# Side-chain changes in a minibinder against a Hyphomicrobiales DNA-binding protein

The target was a DNA-binding protein from Hyphomicrobiales, or possibly one domain of it, with this sequence: MKIQAEPPIDLVWGAAEIGKEINRKPRQTFHMLESGLLPARKVGNQWVAERGKLRAFFLGDGEQAA

Its largely helical binding site was engaged by two helices of an 82-residue minibinder, which started as: SGDSPEARWLRRQIARVERVIHRILRRLVRLKAQYEEAAANGQDRLARRFRRRFKRVMRRFDRVADIFDRLYERLKRALARQ

Predicted structure:
Amino acid sequence: MKIQAEPPIDLVWGAAEIGKEINRKPRQTFHMLESGLLPARKVGNQWVAERGKLRAFFLGDGEQAA
Amino acid sequence: SGDSPEARWLRRQIARVERVIHRILRRLVRLKAQYEEAAANGQDRLARRFRRRFKRVMRRFDRVADIFDRLYERLKRALARQ
């Protein structure tokens, strides 16, 4: 059995940076974060998300929908 | 307080659009969960249907969010002119 190596954990810190990763404007991103839609957690006063999970969230298509 | 008629009207429009945004986001959260459940259960056809619907509703969210942003920027300008 070949287990695919885990990619390095690659965190995106902050709502603005998360918005850039998903190609969405800051206010739109805040709405999505507050709703619990995005695969992100609040750590202290900042939102944090794994880049890979953000990409997978859009079910293989995320950023082009802009 | 000092809201102009334009600012009061804009606040009302923003509140209306924000309610729509919240409704759409709740639907997106539910569609994502339904997709994940179907995928975990091996229900490929059902999962693909939820995926397509999720994408359609996401585009609606993007359009409504743009409207919200434009209204909000108009409100900021109206308040700065006071």

On the target, the site comprised a basic and polar patch (R24, K25, R27, Q28, H31), a mostly nonpolar stretch (M32, S35, G36, L37), and a segment running from F57 and F58 to the acidic D61 and E63. All structures and changes in binding were computed, not measured in the laboratory. Each variant was made from, and compared with, the best design so far, called the current lead. Residues below belong to the binder unless marked as the target's.

## Nonpolar contacts and their charged neighbors

The first variant, K32F/R59F, replaced a lysine that lay against target F57 and an arginine with no steady partner. Predicted affinity fell sharply, and the binder could not be placed reliably on the target. Exchanging two charged side chains for aromatic rings may have left too much nonpolar surface exposed.

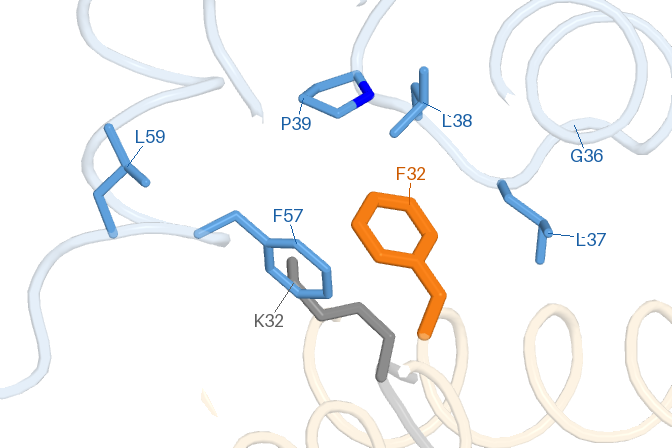
K32F is shown near target L37, P39 and F57, with the old side chain gray, the new one orange and target residues blue. Throughout, dashed lines are the polar contacts of just the one model drawn; the text counts only contacts that most of the models share.

L28I/Y72E altered the leucine resting on target L37 and the tyrosine lying along target R27. It came out far behind the starting design in the prediction, with no dependable binding geometry. Glutamate can pair with arginine, but any such benefit was apparently outweighed by the loss of the ring, the different branching of isoleucine, or both.

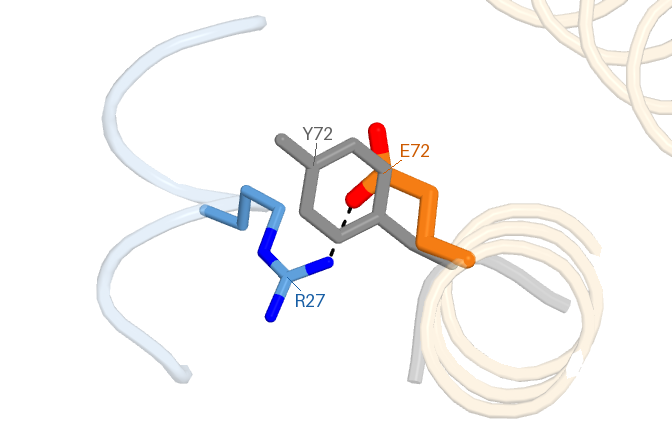
Y72E is shown beside target R27.

In L28E/D66S, the same leucine beside target L37 was changed along with an aspartate that grazed target K25. The predicted loss was large, and the arrangement of the complex became uncertain. A carboxylate is costly to bury against a leucine, which makes L28E a plausible cause, although it was not tested alone.

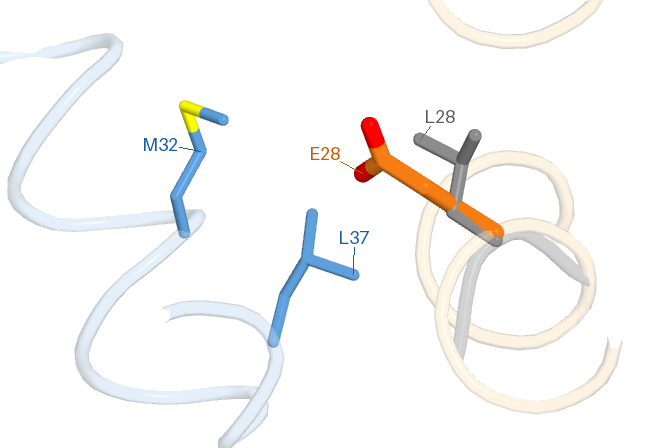
L28E is shown with target M32 and L37, with the variant overlaid on the earlier design's pose.

R51I/E73F removed a marginal contact with target G60 and a salt bridge to target R27. Predicted affinity was lower, and no new contacts could be assigned with confidence. Isoleucine branches at its β-carbon and suits a helix less well than arginine, but that possible cost could not be separated from the effect of E73F.

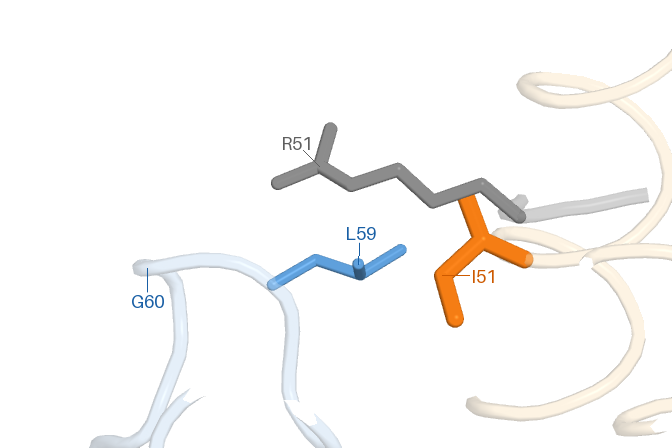
R51I is shown next to target L59 and G60.

R51V/F61A again changed the arginine near target G60, this time with the phenylalanine that covered target Q28 and M32. The pair was expected to reduce affinity greatly and gave no well-defined complex. Valine is also β-branched, and alanine may have left a gap at position 61, so either could have contributed.

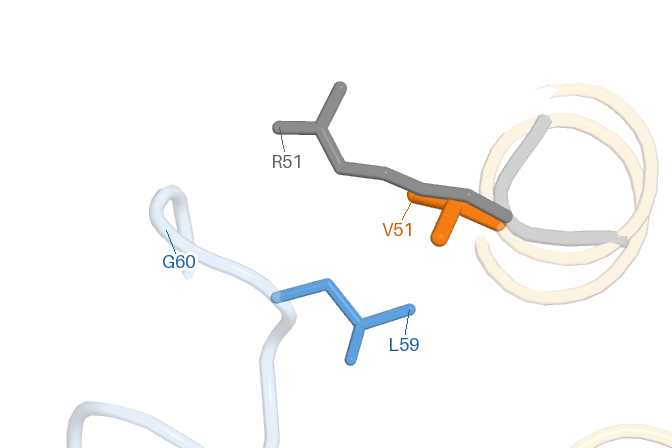
R51V is shown near target L59 and G60, superimposed on the earlier design's pose.

L28Y/D69E enlarged the side chain touching target L37 and lengthened an acid paired with target R27. Predicted affinity fell steeply, and the binder's position was unresolved. Tyrosine may have been too bulky for the leucine's place, while glutamate, despite keeping the charge, may have shifted the salt bridge.

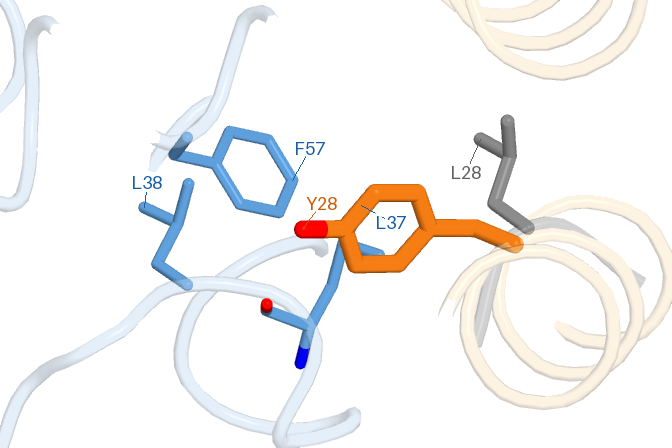
L28Y is shown among target L37, L38 and F57, with the variant placed in the earlier design's pose.

V29K/K55Q replaced a valine in contact with target L37 and a lysine that just reached target D61. In the prediction it fell far behind the starting design, which remained the current lead. No trustworthy complex emerged, so the contacts did not explain why the pair fared poorly in this background.

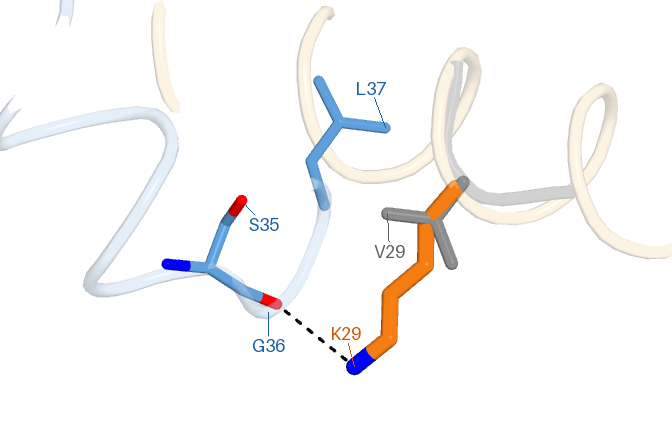
V29K is shown alongside target S35, G36 and L37.

## The surface around target R24, Q28 and H31

Y35H/A65G changed a tyrosine without a stable target contact and an alanine that sat against target Q28. Predicted affinity rose, and the variant became the current lead. H35 likewise had no steady partner and G65 only brushed target Q28, but D66 gained a salt bridge to target K25. Removing the methyl group may have let the second helix settle differently against the target, although neither change was isolated.

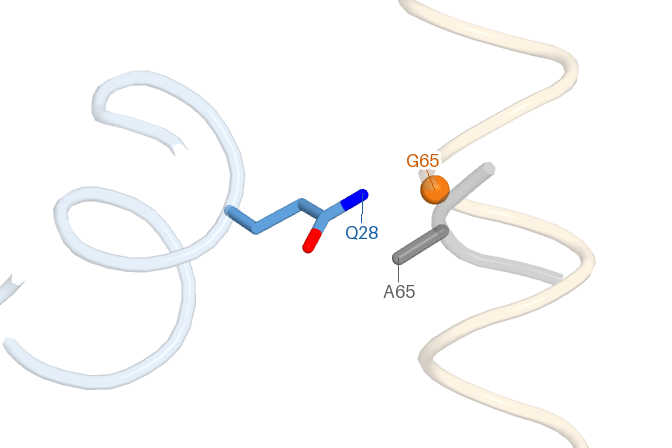
A65G is shown opposite target Q28.

D62F/Y72W replaced the aspartate that formed a salt bridge with target R24 and the tyrosine on target R27. Predicted affinity was much lower than for the current lead, and the binding mode was unclear. Phenylalanine cannot balance the charge of an arginine, and the larger ring of tryptophan may also have fitted poorly.

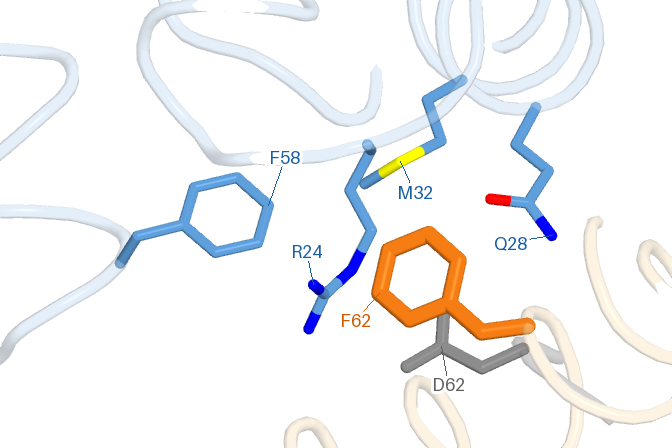
D62F is shown with target R24, Q28, M32 and F58.

E18S/I21P altered two neighbors of target H31, which E18 touched lightly and I21 more fully. A large predicted loss followed, with no reliable placement of the binder. Proline lacks the backbone amide hydrogen that a helix needs, so distortion of the first helix was a likely explanation.

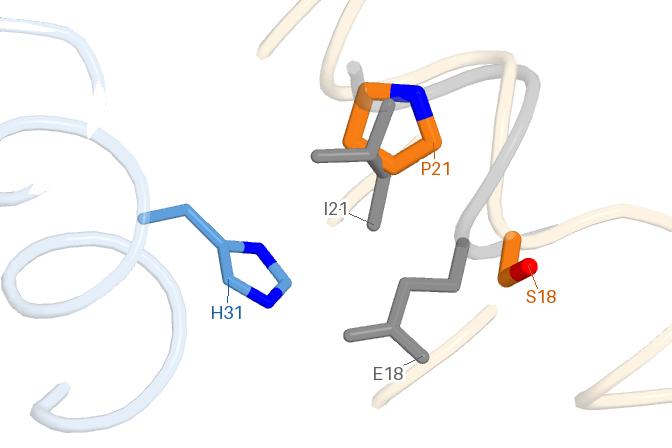
I21P and E18S are shown near target H31.

L25I/F61L changed the leucine set among target H31, M32 and S35 and the phenylalanine over target Q28 and M32. The variant came out far behind in the prediction and lacked a credible pose. Both new residues were still hydrophobic, which suggested that nonpolar character alone was not enough and that shape mattered at one or both positions.

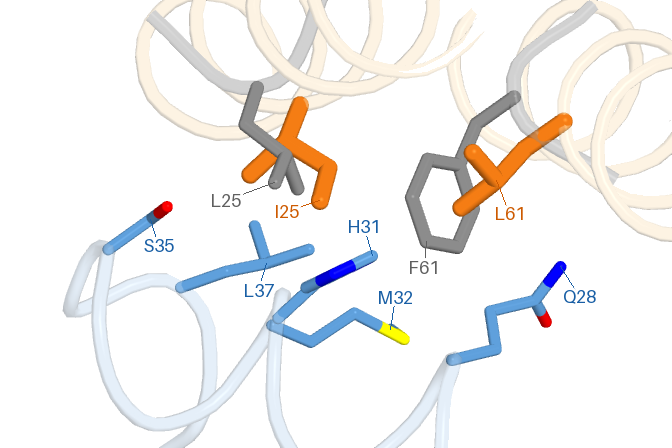
L25I and F61L are shown with target Q28, H31, M32 and S35.

E18K/L28R/E73W affected a light contact with target H31, the packing against target L37 and a salt bridge to target R27, respectively. Predicted affinity fell markedly, leaving the interface undefined. Arginine in a nonpolar position and added positive charge facing a basic patch were both possible causes. Every variant that replaced L28 had now lost heavily, though always with other changes present.

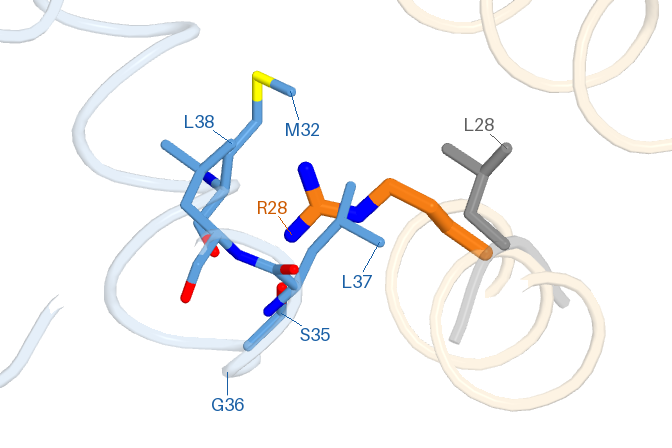
L28R is shown near target M32, S35 and L37, overlaid on the earlier design's pose.

M58W/D62E enlarged the methionine lying against target R24 and M32 and extended the aspartate paired with target R24. These changes were expected to reduce affinity severely, and no dependable contacts remained to inspect. The positions are one helical turn apart, so two larger side chains may have crowded the space around target R24.

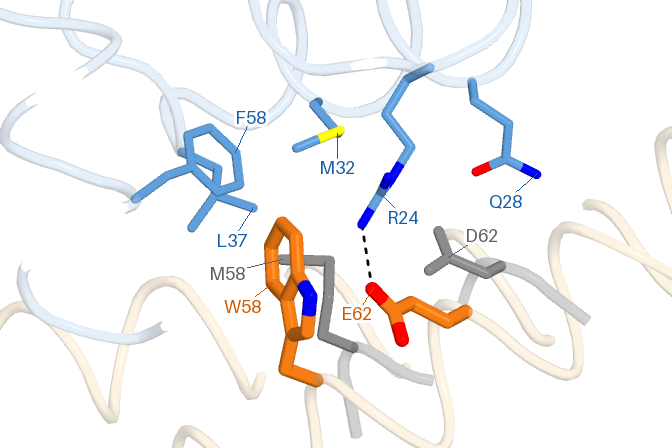
M58W and D62E are shown with target R24, Q28, M32 and F58.

## The flanks at target G60 and R27

R51M/K76D replaced two basic residues. In the current lead, R51 hydrogen-bonded to the backbone of target G60 and leaned on target D61, while K76 sat close to the similarly charged target R27. Predicted affinity rose sharply, and both changes were carried forward.

M51 rested against target G60, as H35 now did too, and D76 had no steady partner. The salt bridges from D66 to target K25 and from E73 to target R27 disappeared, so the gain did not require them. It may have come from relief of repulsion near target R27, from a flexible, helix-favoring methionine at position 51, or from both.

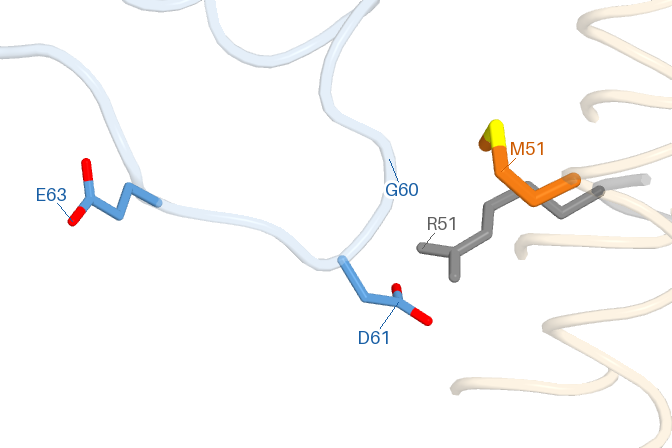
R51M is shown beside target G60, D61 and E63.

V29Y/H35K/D69W changed the valine on target L37, the histidine now touching target G60 and D61, and the aspartate bridged to target R27. Predicted affinity was far lower, and the binder had no clear position. Putting a bulky neutral ring in place of an acid paired with arginine was a plausible cause, although the other changes may have shared in the loss.

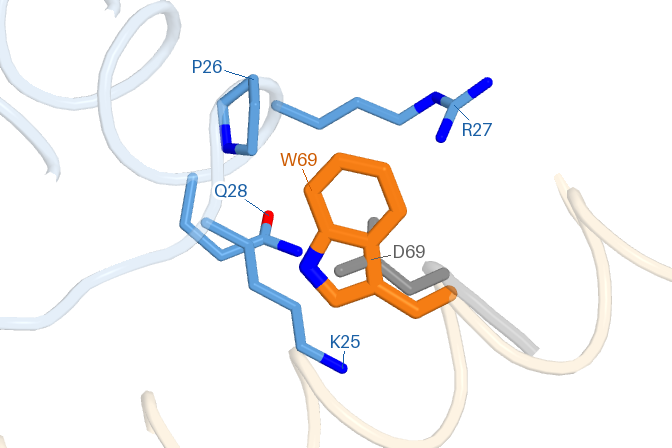
D69W is shown with target K25, P26, R27 and Q28, superimposed on the earlier design's pose.

## Contacts from target R27 to L37 and near F58

G2N/V29K/F68D altered a loop glycine with no steady target contact, the valine against target L37, and a phenylalanine spanning target R27 and H31. The variant came out ahead in the prediction and became the current lead.

N2 remained unengaged. K29 lay along target S35, G36 and L37 and hydrogen-bonded to the backbone of target S35. D68 formed hydrogen bonds with target Q28 and H31, and E18 gained packing against that histidine. Lysine probably fitted because its aliphatic stem preserved nonpolar contact while its amine could reach the backbone, and aspartate complemented a polar, basic patch. V29K had earlier been part of a large predicted loss, so its effect may depend on the surrounding sequence, and it could not be credited alone.

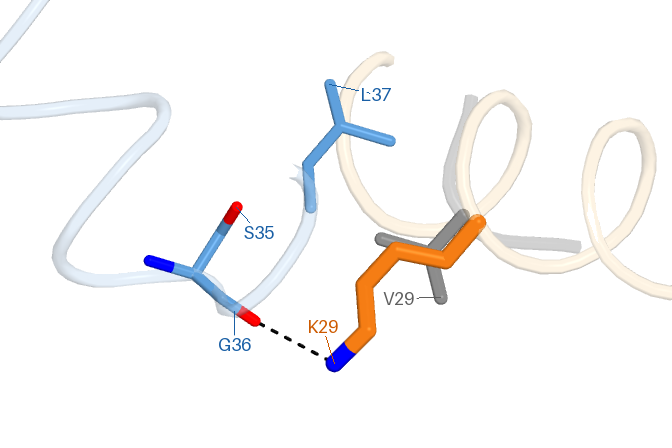
V29K is shown against target S35, G36 and L37.

D44T/K55Q/Y72H replaced an aspartate lacking a regular partner, a lysine now paired with target E63, and the tyrosine on target R27. Predicted affinity was essentially unchanged, and the current lead was kept. Q55 hydrogen-bonded to the backbone of target F58, H72 stayed against target R27, and E18 lost a hydrogen bond to target H31. The polar contacts gained and lost may have roughly balanced.

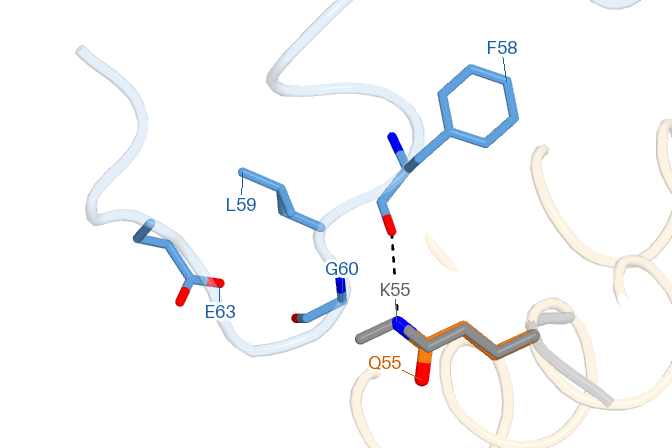
K55Q is shown near target F58, L59, G60 and E63.

R27K/F61N changed the binder's own R27, which had no lasting target contact, and the phenylalanine over target Q28 and M32. The variant came out about level in the prediction and was not carried forward. K27 stayed unengaged, N61 only skimmed target Q28 and M32, and K29 lost its packing on target S35. M58 gained contact with target M32, which may have compensated for the missing ring. In this background, position 61 did not have to be aromatic.

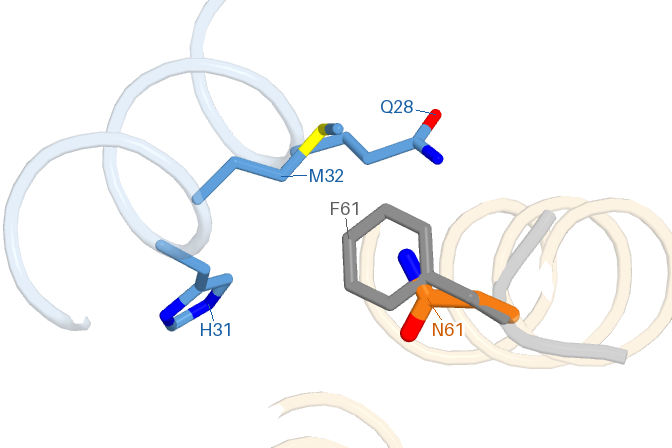
F61N is shown with target Q28, H31 and M32.

F50L/Y72H combined a change at a phenylalanine that did not steadily touch the target with another replacement of the tyrosine on target R27. There was no clear predicted gain or loss, so the current lead stood. L50 found no stable partner, H72 both packed against and hydrogen-bonded to target R27, and E18 again lost its hydrogen bond to target H31. Both histidine variants suggested that a smaller ring could serve at position 72.

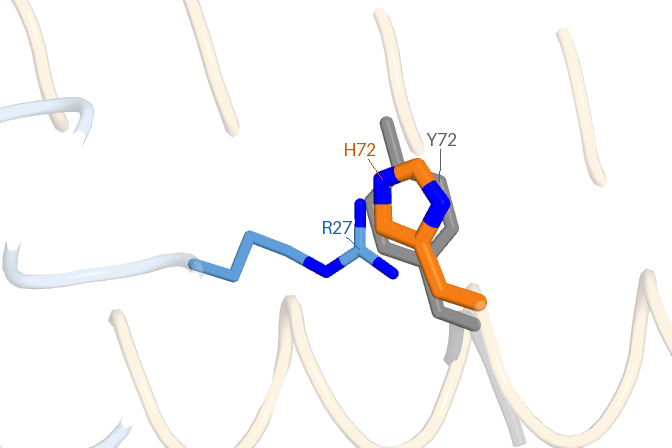
Y72H is shown next to target R27.

## The interface as a whole

The best design carried G2N/V29K/Y35H/R51M/A65G/F68D/K76D. Its interface was modelled with confidence, and its predicted affinity was far higher than that of the starting design.

Its sequence was: SNDSPEARWLRRQIARVERVIHRILRRLKRLKAQHEEAAANGQDRLARRFMRRFKRVMRRFDRVGDIDDRLYERLDRALARQ

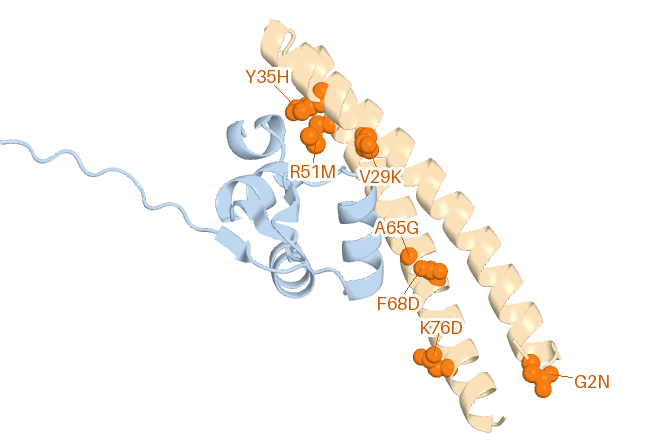
The whole final complex is shown with the target pale blue, the binder pale orange and the side chains that differ from the start as orange spheres.

On the first helix, the predictions favored aliphatic side chains at I21, L25 and L28, which together covered target H31, M32, S35 and L37. Beside them, the lysines K29 and K32 combined packing with hydrogen bonds to the backbone of target S35 and F57, respectively. On the second helix, the nonpolar M51, F54 and M58 met target G60, F57 and F58. F61 and K55 also made contact, but in the best design's background they could give way to asparagine and glutamine with little predicted effect.

Opposite the target's basic and polar patch, the predictions favored short acidic side chains: D62 for target R24, D68 for target Q28 and H31, and D69 for target R27 and Q28. These were accompanied by glycine at position 65, whose backbone hydrogen-bonded to target Q28, a tyrosine or histidine ring at 72, and no positive charge at 76.

The predictions disfavored variants that replaced L28, put proline in the first helix, introduced β-branched residues at 25 or 51, or enlarged the side chains at 58, 62 or 69. Because every variant combined changes, these preferences applied most firmly to the combinations tested. Overall, they pointed to a binder with closely fitting aliphatic residues over target M32 and L37 and a compact, acidic face toward target R24, R27 and Q28.